Side-chain changes in a minibinder modelled against the phosphohistidine phosphatase SixA

The binder covered a surface of gammaproteobacterial SixA made of helices and neighbouring loops, where acidic and polar groups lay beside exposed aromatic rings. All structures and outcomes were computed rather than measured, with each shift in binding reflecting how a structure prediction model rated the variant's interface.

Target sequence: MLIYLLRHGVAEEKAASDSARELTHEGAMQTRSMADKFKTHSPIIEKAIMSPYQRARQTAAELRIDFPELDFDVDKDIEPSGDVYAIMDKIESLDAKHVLLVSHNPFLSNLLAVMVDGTMETNRHIGNSTLVCVSIDFVAPGFGNILYTIEP

Starting binder sequence: GAEEAIARLDRLKAERLAEAGDDPLAISDIYNSGRSALKLLRRLQVEGKPEEFFRLHVERQDALVAGKSEVVKRHWEELRPELRRLFDEVLAQ

Co-folded model of the target and the binder:
Amino acid sequence: MLIYLLRHGVAEEKAASDSARELTHEGAMQTRSMADKFKTHSPIIEKAIMSPYQRARQTAAELRIDFPELDFDVDKDIEPSGDVYAIMDKIESLDAKHVLLVSHNPFLSNLLAVMVDGTMETNRHIGNSTLVCVSIDFVAPGFGNILYTIEP
Amino acid sequence: GAEEAIARLDRLKAERLAEAGDDPLAISDIYNSGRSALKLLRRLQVEGKPEEFFRLHVERQDALVAGKSEVVKRHWEELRPELRRLFDEVLAQ
């Protein structure tokens, strides 16, 4: 099974609320640059999920320029404070082998650490507009391996 | 079945965390990892090698807790036989 973790691009500091913060021009350009590199991997994505936060929606929209077939479901459980174990349970129960998440730190860093290291206590940094591809045959803590990372 | 085993594990986790100890995050990780393993076991009965998976899970948990506090090690040692028992119950279904 392949799980793709994408952290949203750089966002504006000021907005009506944190969830309304929009992607900067630089954040959009960096996401496009990463997406061009990702396309060269010829990825297959069967399920795409994004946080409801504006910056994640805008990051997903930039990715769709290169991947117009992507149809994102919105899931509040992948917001910055999302439950890593609850999301692993959801992914395990999906009828899909290749899943993309567009989300935030600390959620994505914690999810990556649990999949690869089996604990949230290890620090696994994911930069803005950065995609991590994880191979995981058992969707369980410590069974994941990072195949590649794509930076902007 | 697996739902009953998961419910028993969730009750055990609640009891152990309510008893108050150090390292609540590390303790929760042990129980949450066991919960994920039990949930996956039902699918492995159809598609995989459940006994091999259980052995690997225990091996990884043993390695993870070896560097942790005595409180965390004690919680794992108490959970390990319960987790084995729950796995056997699910496999017997």
């Amino acid at each position: 099974m392949l799980i793709y973790l994408l952290r949203h691009g750089v966002a504006e500091e000021k907005a009506a609320s944190d969830s309304a913060r929009e992607l900067t021009h630089e954040g959009a350009m960096q996401t496009r640059s990463m997406a061009d590199k990702f396309k060269t991997h010829s990825p297959i994505i069967e399920k795409a999920i994004m946080s409801p936060y504006q910056r994640a929606r805008q990051t997903a929209a930039e990715l769709r320029i290169d991947f117009p077939e992507l149809d994102f479901d919105v899931d509040k459980d992948i917001e910055p404070s999302g439950d890593v174990y609850a999301i692993m349970d959801k992914i395990e129960s999906l009828d899909a082998k290749h899943v993309l998440l567009v989300s935030h730190n600390p959620f994505l860093s914690n999810l990556l650490a649990v999949m690869v290291d089996g604990t949230m206590e290890t620090n696994r940094h994911i930069g803005n507009s950065t995609l991590v591809c994880v191979s995981i045959d058992f969707v369980a803590p410590g069974f994941g391996n990072i195949l590649y990372t794509i930076e902007p | 079945g697996a739902e009953e085993a998961i419910a028993r594990l969730d009750r055990l986790k609640a009891e152990r965390l309510a008893e108050a100890g150090d390292d609540p995050l590390a303790i929760s990780d042990i129980y949450n990892s066991g919960r994920s393993a039990l949930k996956l076991l039902r699918r492995l009965q159809v598609e995989g090698k459940p006994e091999e998976f259980f052995r690997l899970h225990v091996e990884r948990q043993d390695a993870l807790v070896a560097g942790k506090s005595e409180v965390v090690k004690r919680h794992w040692e108490e959970l390990r036989p319960e987790l084995r028992r729950l796995f056997d119950e699910v496999l017997a279904q």

In the starting model, the binder's second helix ran past target Tyr85, Asp89 and Glu92. Its third helix and the following loop faced the target stretches from Phe138 to Phe143 and from Gly118 to Glu121. Each trial altered the baseline, meaning the best design up to that point.

1. D29E, in the second helix, and R60K, in the third, together gave a predicted gain and were carried forward. Binder Asp29 had hydrogen-bonded to target Tyr85 and Thr119. The longer glutamate gave up Tyr85 but kept its bond to Thr119, packed against that residue and reached the Met120 backbone, although it approached the like-charged Glu121. Lys60 preserved the arginine's backbone bond to target Gly142 and its packing against Gly142 and Phe143. Neither change was tested alone.

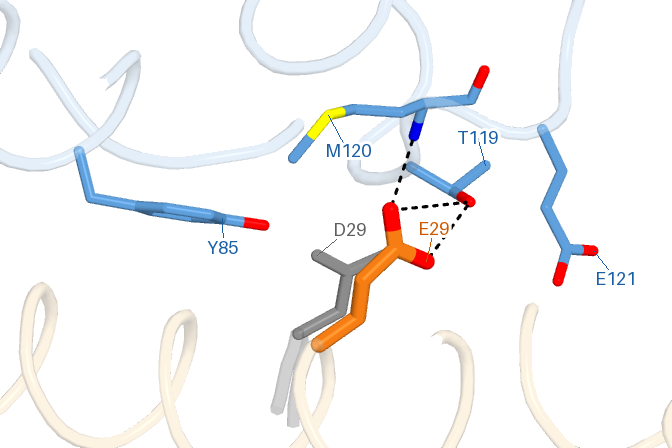
D29E beside target Tyr85, Thr119, Met120 and Glu121, with the old side chain gray, the new one orange and target residues blue. In every panel, a dashed line is a polar contact in that particular model; the text goes by what most predictions agree on, which may be fewer bonds.

2. L64V, in the third helix, scored above the baseline and was retained. Leucine had rested on target Thr119, whereas valine lay against both Gly118 and Thr119. Binder Lys68 also gained a hydrogen bond to Thr119 and packing against Glu121, while binder Glu29 was no longer close to that carboxylate. The shorter side chain may have let the helix settle more snugly against this loop.

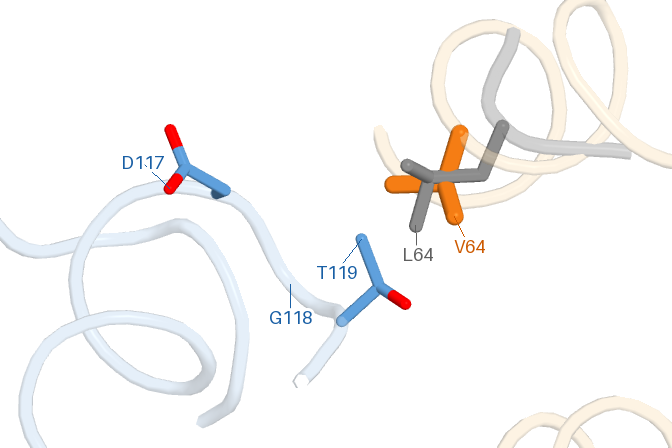
L64V with target Asp117, Gly118 and Thr119.

3. L44W with F53M was disfavored by the calculation and discarded. Binder Leu44, in the second helix, had touched target Phe138, and binder Phe53, in the third, had packed against Phe138, Ala140 and Phe143. Neither replacement held a lasting contact, and the binder adopted a different pose. A bulky indole and a flexible methionine apparently made a poor combination for this hydrophobic patch.

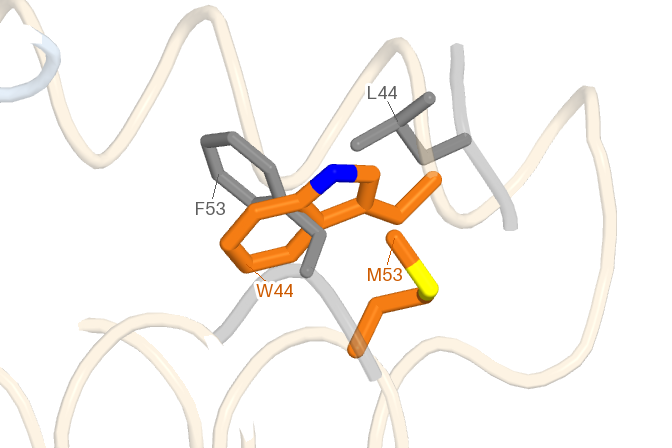
F53M and L44W, with the old binder laid onto the new pose and no target residue close enough to draw.

4. F53P produced a large predicted loss and was rejected. The model could no longer place the binder with confidence. Proline removed the ring that had covered target Phe138, Ala140 and Phe143, and it also lacks the amide hydrogen used in helical bonding, so lost packing, a disturbed third helix or both could have been responsible.

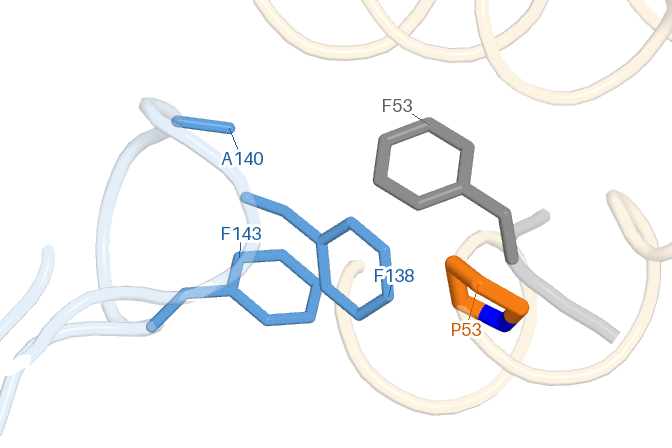
F53P with target Phe138, Ala140 and Phe143.

5. S33Q with K68R scored far below the baseline and was dropped. Binder Ser33, in the second helix, had sat against target Pro141, while the loop residue Lys68 had bonded to Thr119 and formed a salt bridge with Glu121. No reliable pose emerged. Since arginine preserves the positive charge, crowding by the longer glutamine was a plausible cause, though an unproven one.

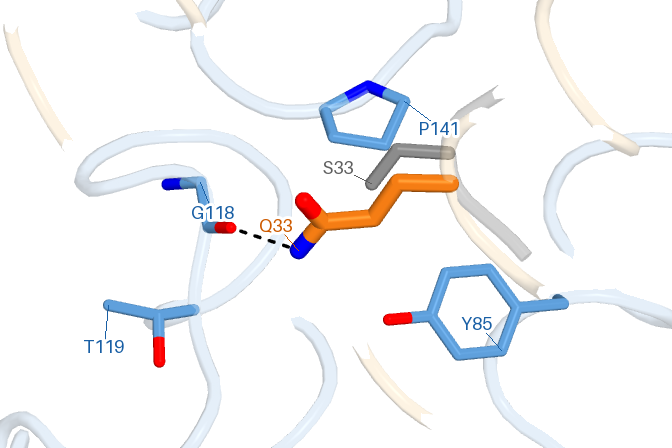
S33Q with target Tyr85, Gly118, Thr119 and Pro141.

6. R43Y with K68E was predicted to be strongly deleterious and was not kept. Binder Arg43, in the second helix, had formed a salt bridge with target Glu92, as Lys68 had with Glu121. The variant's placement was too uncertain to assign contacts, but it removed one positive charge and reversed the other, both opposite acidic residues. Lost charge complementarity was the likely explanation.

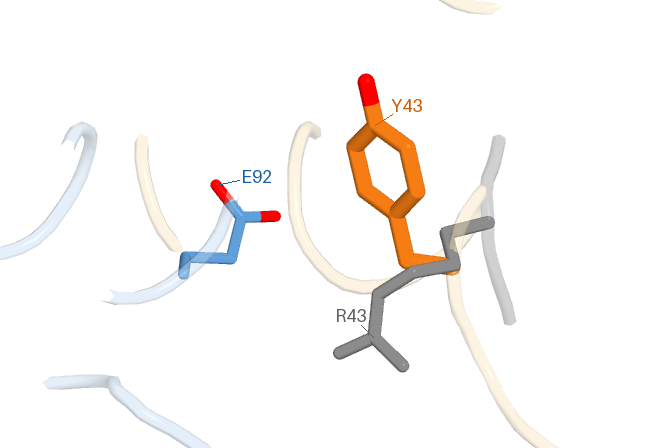
R43Y with target Glu92.

7. F54W with V58P made predicted binding much weaker, and the baseline stood. Neither original residue had steadily touched the target, yet the variant had no dependable pose. Both positions lay in the third helix, where a proline could have broken the backbone geometry or a larger ring could have upset the binder's own packing.

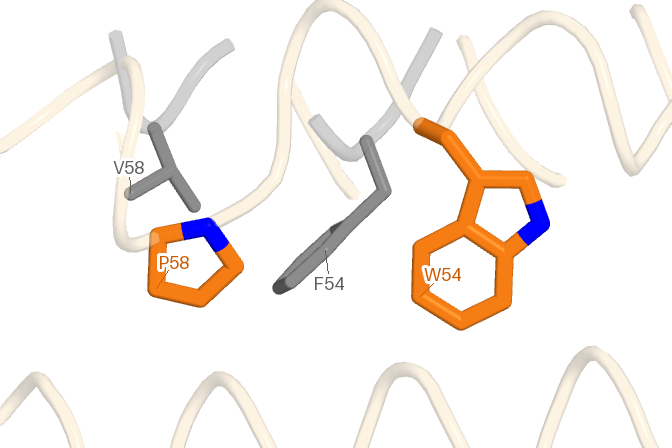
F54W and V58P, with the variant laid onto the earlier pose and no target residue close enough to draw.

8. S33N was favored by the calculation and entered the baseline. Asparagine kept the serine's packing against target Pro141 and added hydrogen bonds to Tyr85 and the Gly118 backbone. Binder Ser36 also came to rest on Pro141. A short amide, able both to donate and to accept hydrogen bonds, seemed well sized to link these separate parts of the target.

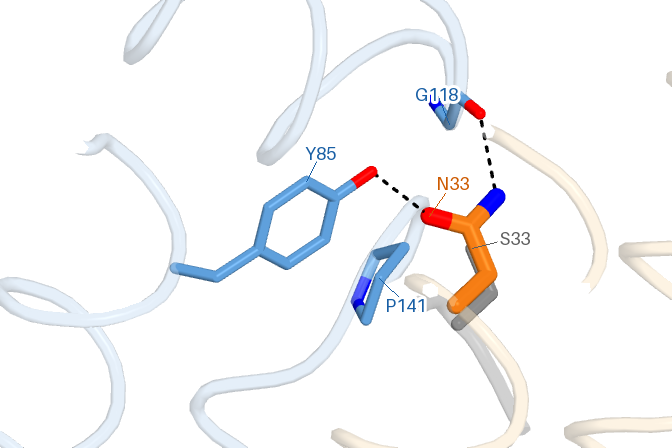
S33N with target Tyr85, Gly118 and Pro141.

9. N32D, in the second helix, was predicted to be neutral, so asparagine stayed. Both side chains packed against target Tyr85. Their similar shapes suggested that this contact depended more on fit than on charge.

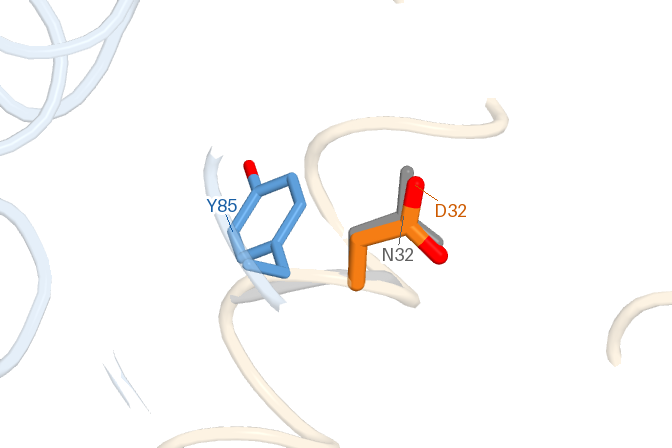
N32D with target Tyr85.

10. V64L gave a predicted loss and was set aside. Restoring leucine kept the contact with target Thr119 but gave up Gly118, and binder Lys68 lost its bond to Thr119 and its packing against Glu121. Relief of a like-charge approach between binder Asp23 and Glu121 did not compensate. This mirrored trial 2, supporting the inference that valine helped seat the nearby lysine.

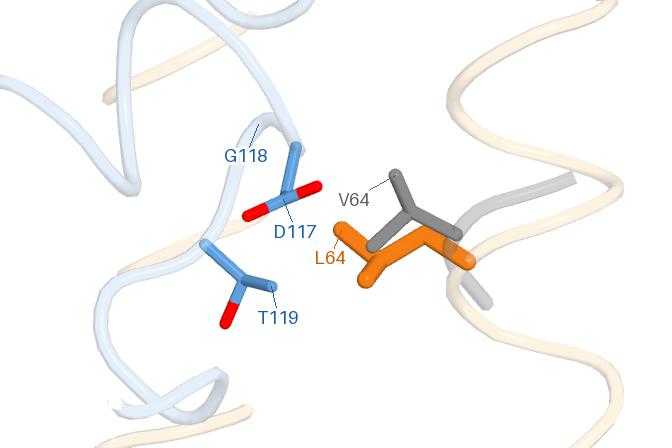
V64L with target Asp117, Gly118 and Thr119.

11. L56Q with H57F, both in the third helix, made predicted binding stronger, and the pair was adopted. Gln56 packed against target Phe143 as the leucine had. Binder His57 had only grazed that ring, whereas Phe57 packed against it. Fuller nonpolar cover of Phe143 was a reasonable explanation, although the contributions of the two changes were not separated.

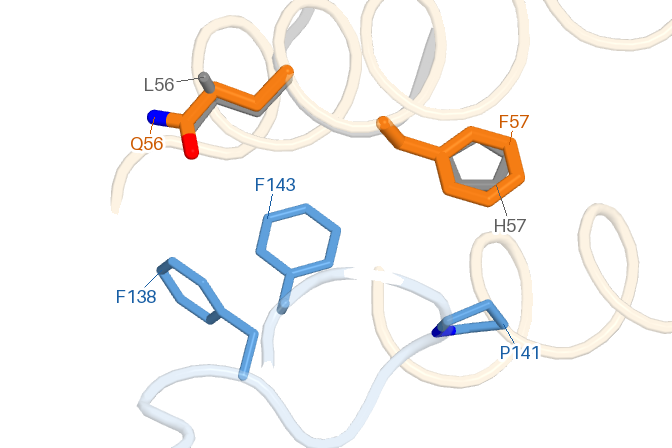
L56Q and H57F with target Phe138, Pro141 and Phe143.

12. N32D, tried again on the updated baseline, scored about level with it and was not taken up. Aspartate once more lay against target Tyr85 just as asparagine did, with no evident benefit or penalty from the added charge.

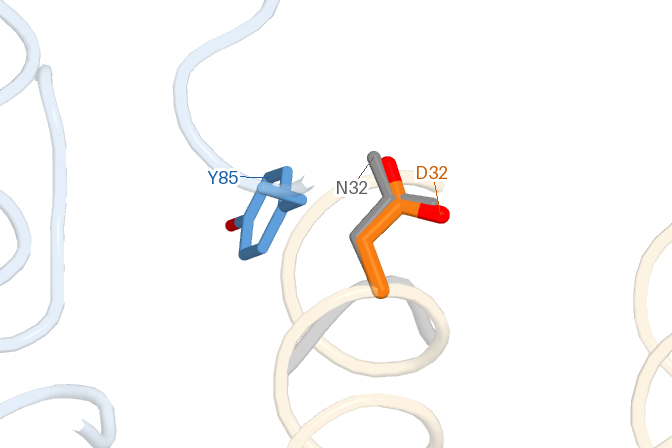
N32D beside target Tyr85.

13. L41A with R42K was predicted to be beneficial and was carried forward. Neither second-helix position made steady contact with the target before or after. Nearby, binder Arg43 gained a hydrogen bond to the backbone of target Glu92, while binder Leu40 lost its packing against Phe138. A small adjustment of the helix was possible, but the contacts did not clearly explain the result.

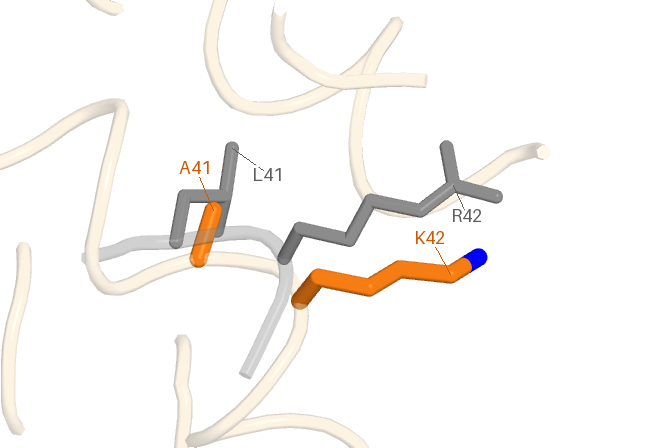
L41A and R42K, with no target residue close enough to draw.

14. F53L with K68R scored below the baseline and was discarded. Leucine still reached target Phe138 and Phe143 but missed Ala140, while binder Leu40 regained Phe138 and binder Asp23 moved clear of Glu121. Arg68 reproduced the lysine's contacts with Thr119 and Glu121. This pointed tentatively to leucine filling the hydrophobic patch less completely than phenylalanine, without excluding a cost from arginine.

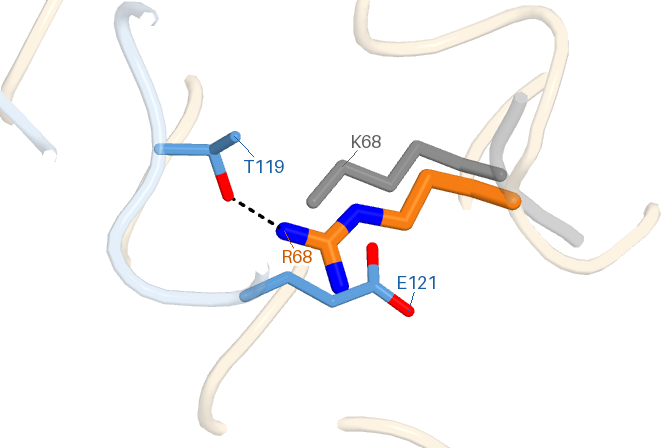
K68R with target Thr119 and Glu121.

15. N33H with K68F brought a large predicted loss and was rejected. His33 bonded to target Tyr85 and packed against Tyr85 and Pro141, but lacked the bond to the Gly118 backbone. Phe68 still leaned on Glu121, without the salt bridge or the bond to Thr119. Binder Ser36 also left Pro141, and Arg43 lost its backbone bond to Glu92. A new salt bridge from binder Arg35 to target Asp89 and the departure of Asp23 from Glu121 evidently could not offset these losses.

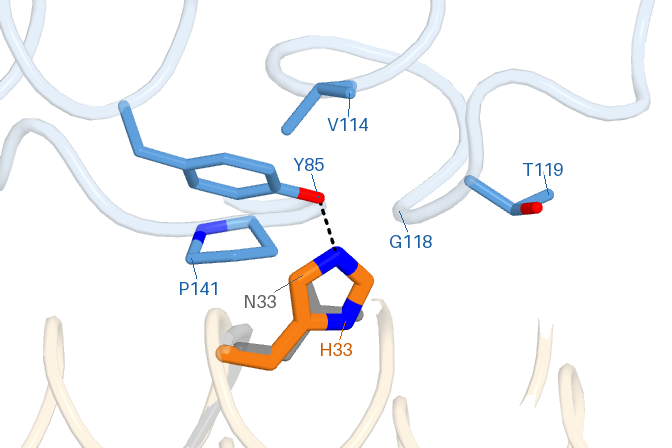
N33H with target Tyr85, Val114, Gly118, Thr119 and Pro141.

16. F57W with V64H was strongly disfavored by the calculation, leaving the baseline in place. Trp57 still packed against target Phe143. His64 kept the valine's contacts with Gly118 and Thr119 and added a hydrogen bond to the Asp117 backbone, and binder Asp23 no longer lay near Glu121. The contacts did not account for the loss, although both replacements were larger and may have strained the fit.

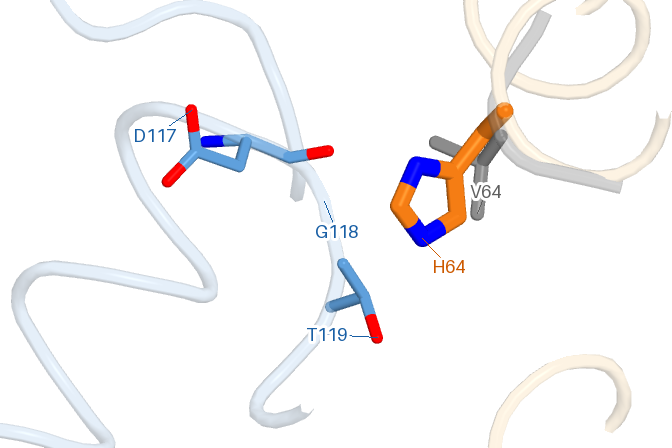
V64H with target Asp117, Gly118 and Thr119.

17. N33H alone weakened predicted binding and was not retained. Histidine again kept the bond to target Tyr85 and packed against Tyr85 and Pro141, but lost the Gly118 backbone bond, while binder Ser36 lost Pro141. The ring seemed unable to bridge the site as asparagine did. The milder loss than in trial 15 implied that K68F had carried a cost of its own there.

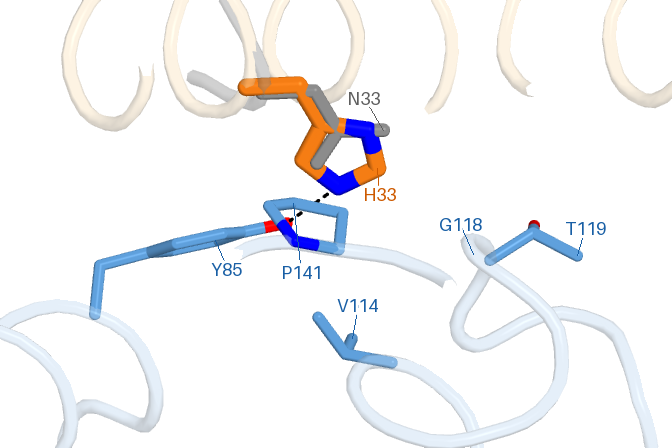
N33H alone, beside target Tyr85, Gly118, Thr119 and Pro141.

The best design was that of trial 13, which carried D29E, S33N, L41A, R42K, L56Q, H57F, R60K and L64V. It scored far above the starting binder, and its interface was predicted with confidence.

Final binder sequence: GAEEAIARLDRLKAERLAEAGDDPLAISEIYNNGRSALKLAKRLQVEGKPEEFFRQFVEKQDAVVAGKSEVVKRHWEELRPELRRLFDEVLAQ

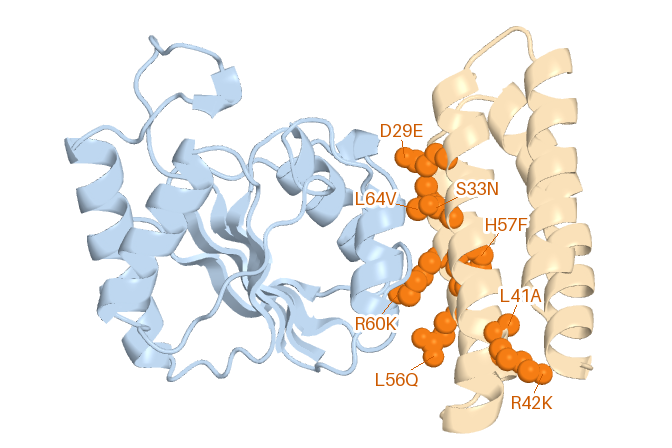
The whole final complex, with the target pale blue, the binder pale orange and side chains that differ from the start as orange spheres.

On the target's hydrophobic patch, around Phe138, Ala140 and Phe143, the predictions favored phenylalanine at binder positions 53 and 57, flanked by Leu44, Gln56 and Lys60. Along the target's Gly118 to Glu121 stretch they favored compact or hydrogen-bonding side chains. Asparagine at position 33 linked Tyr85 with the Gly118 backbone, and valine at 64 fitted against Gly118 and Thr119, these being the preferences best supported by single changes. Binder Glu29 added bonds to Thr119 and Met120, while position 32 tolerated either asparagine or aspartate. The best model also set positive charges opposite the target's acids, with binder Lys39 at Asp89, Arg43 at Glu92 and Lys68 at Glu121.

The predictions argued against proline in the third helix, histidine at position 33 and leucine at 64. With less certainty, because the changes came in pairs, they also disfavored removing the charge at 43 or 68, putting an aliphatic or methionine side chain at 53, and adding bulk at 33, 44, 57 or 64.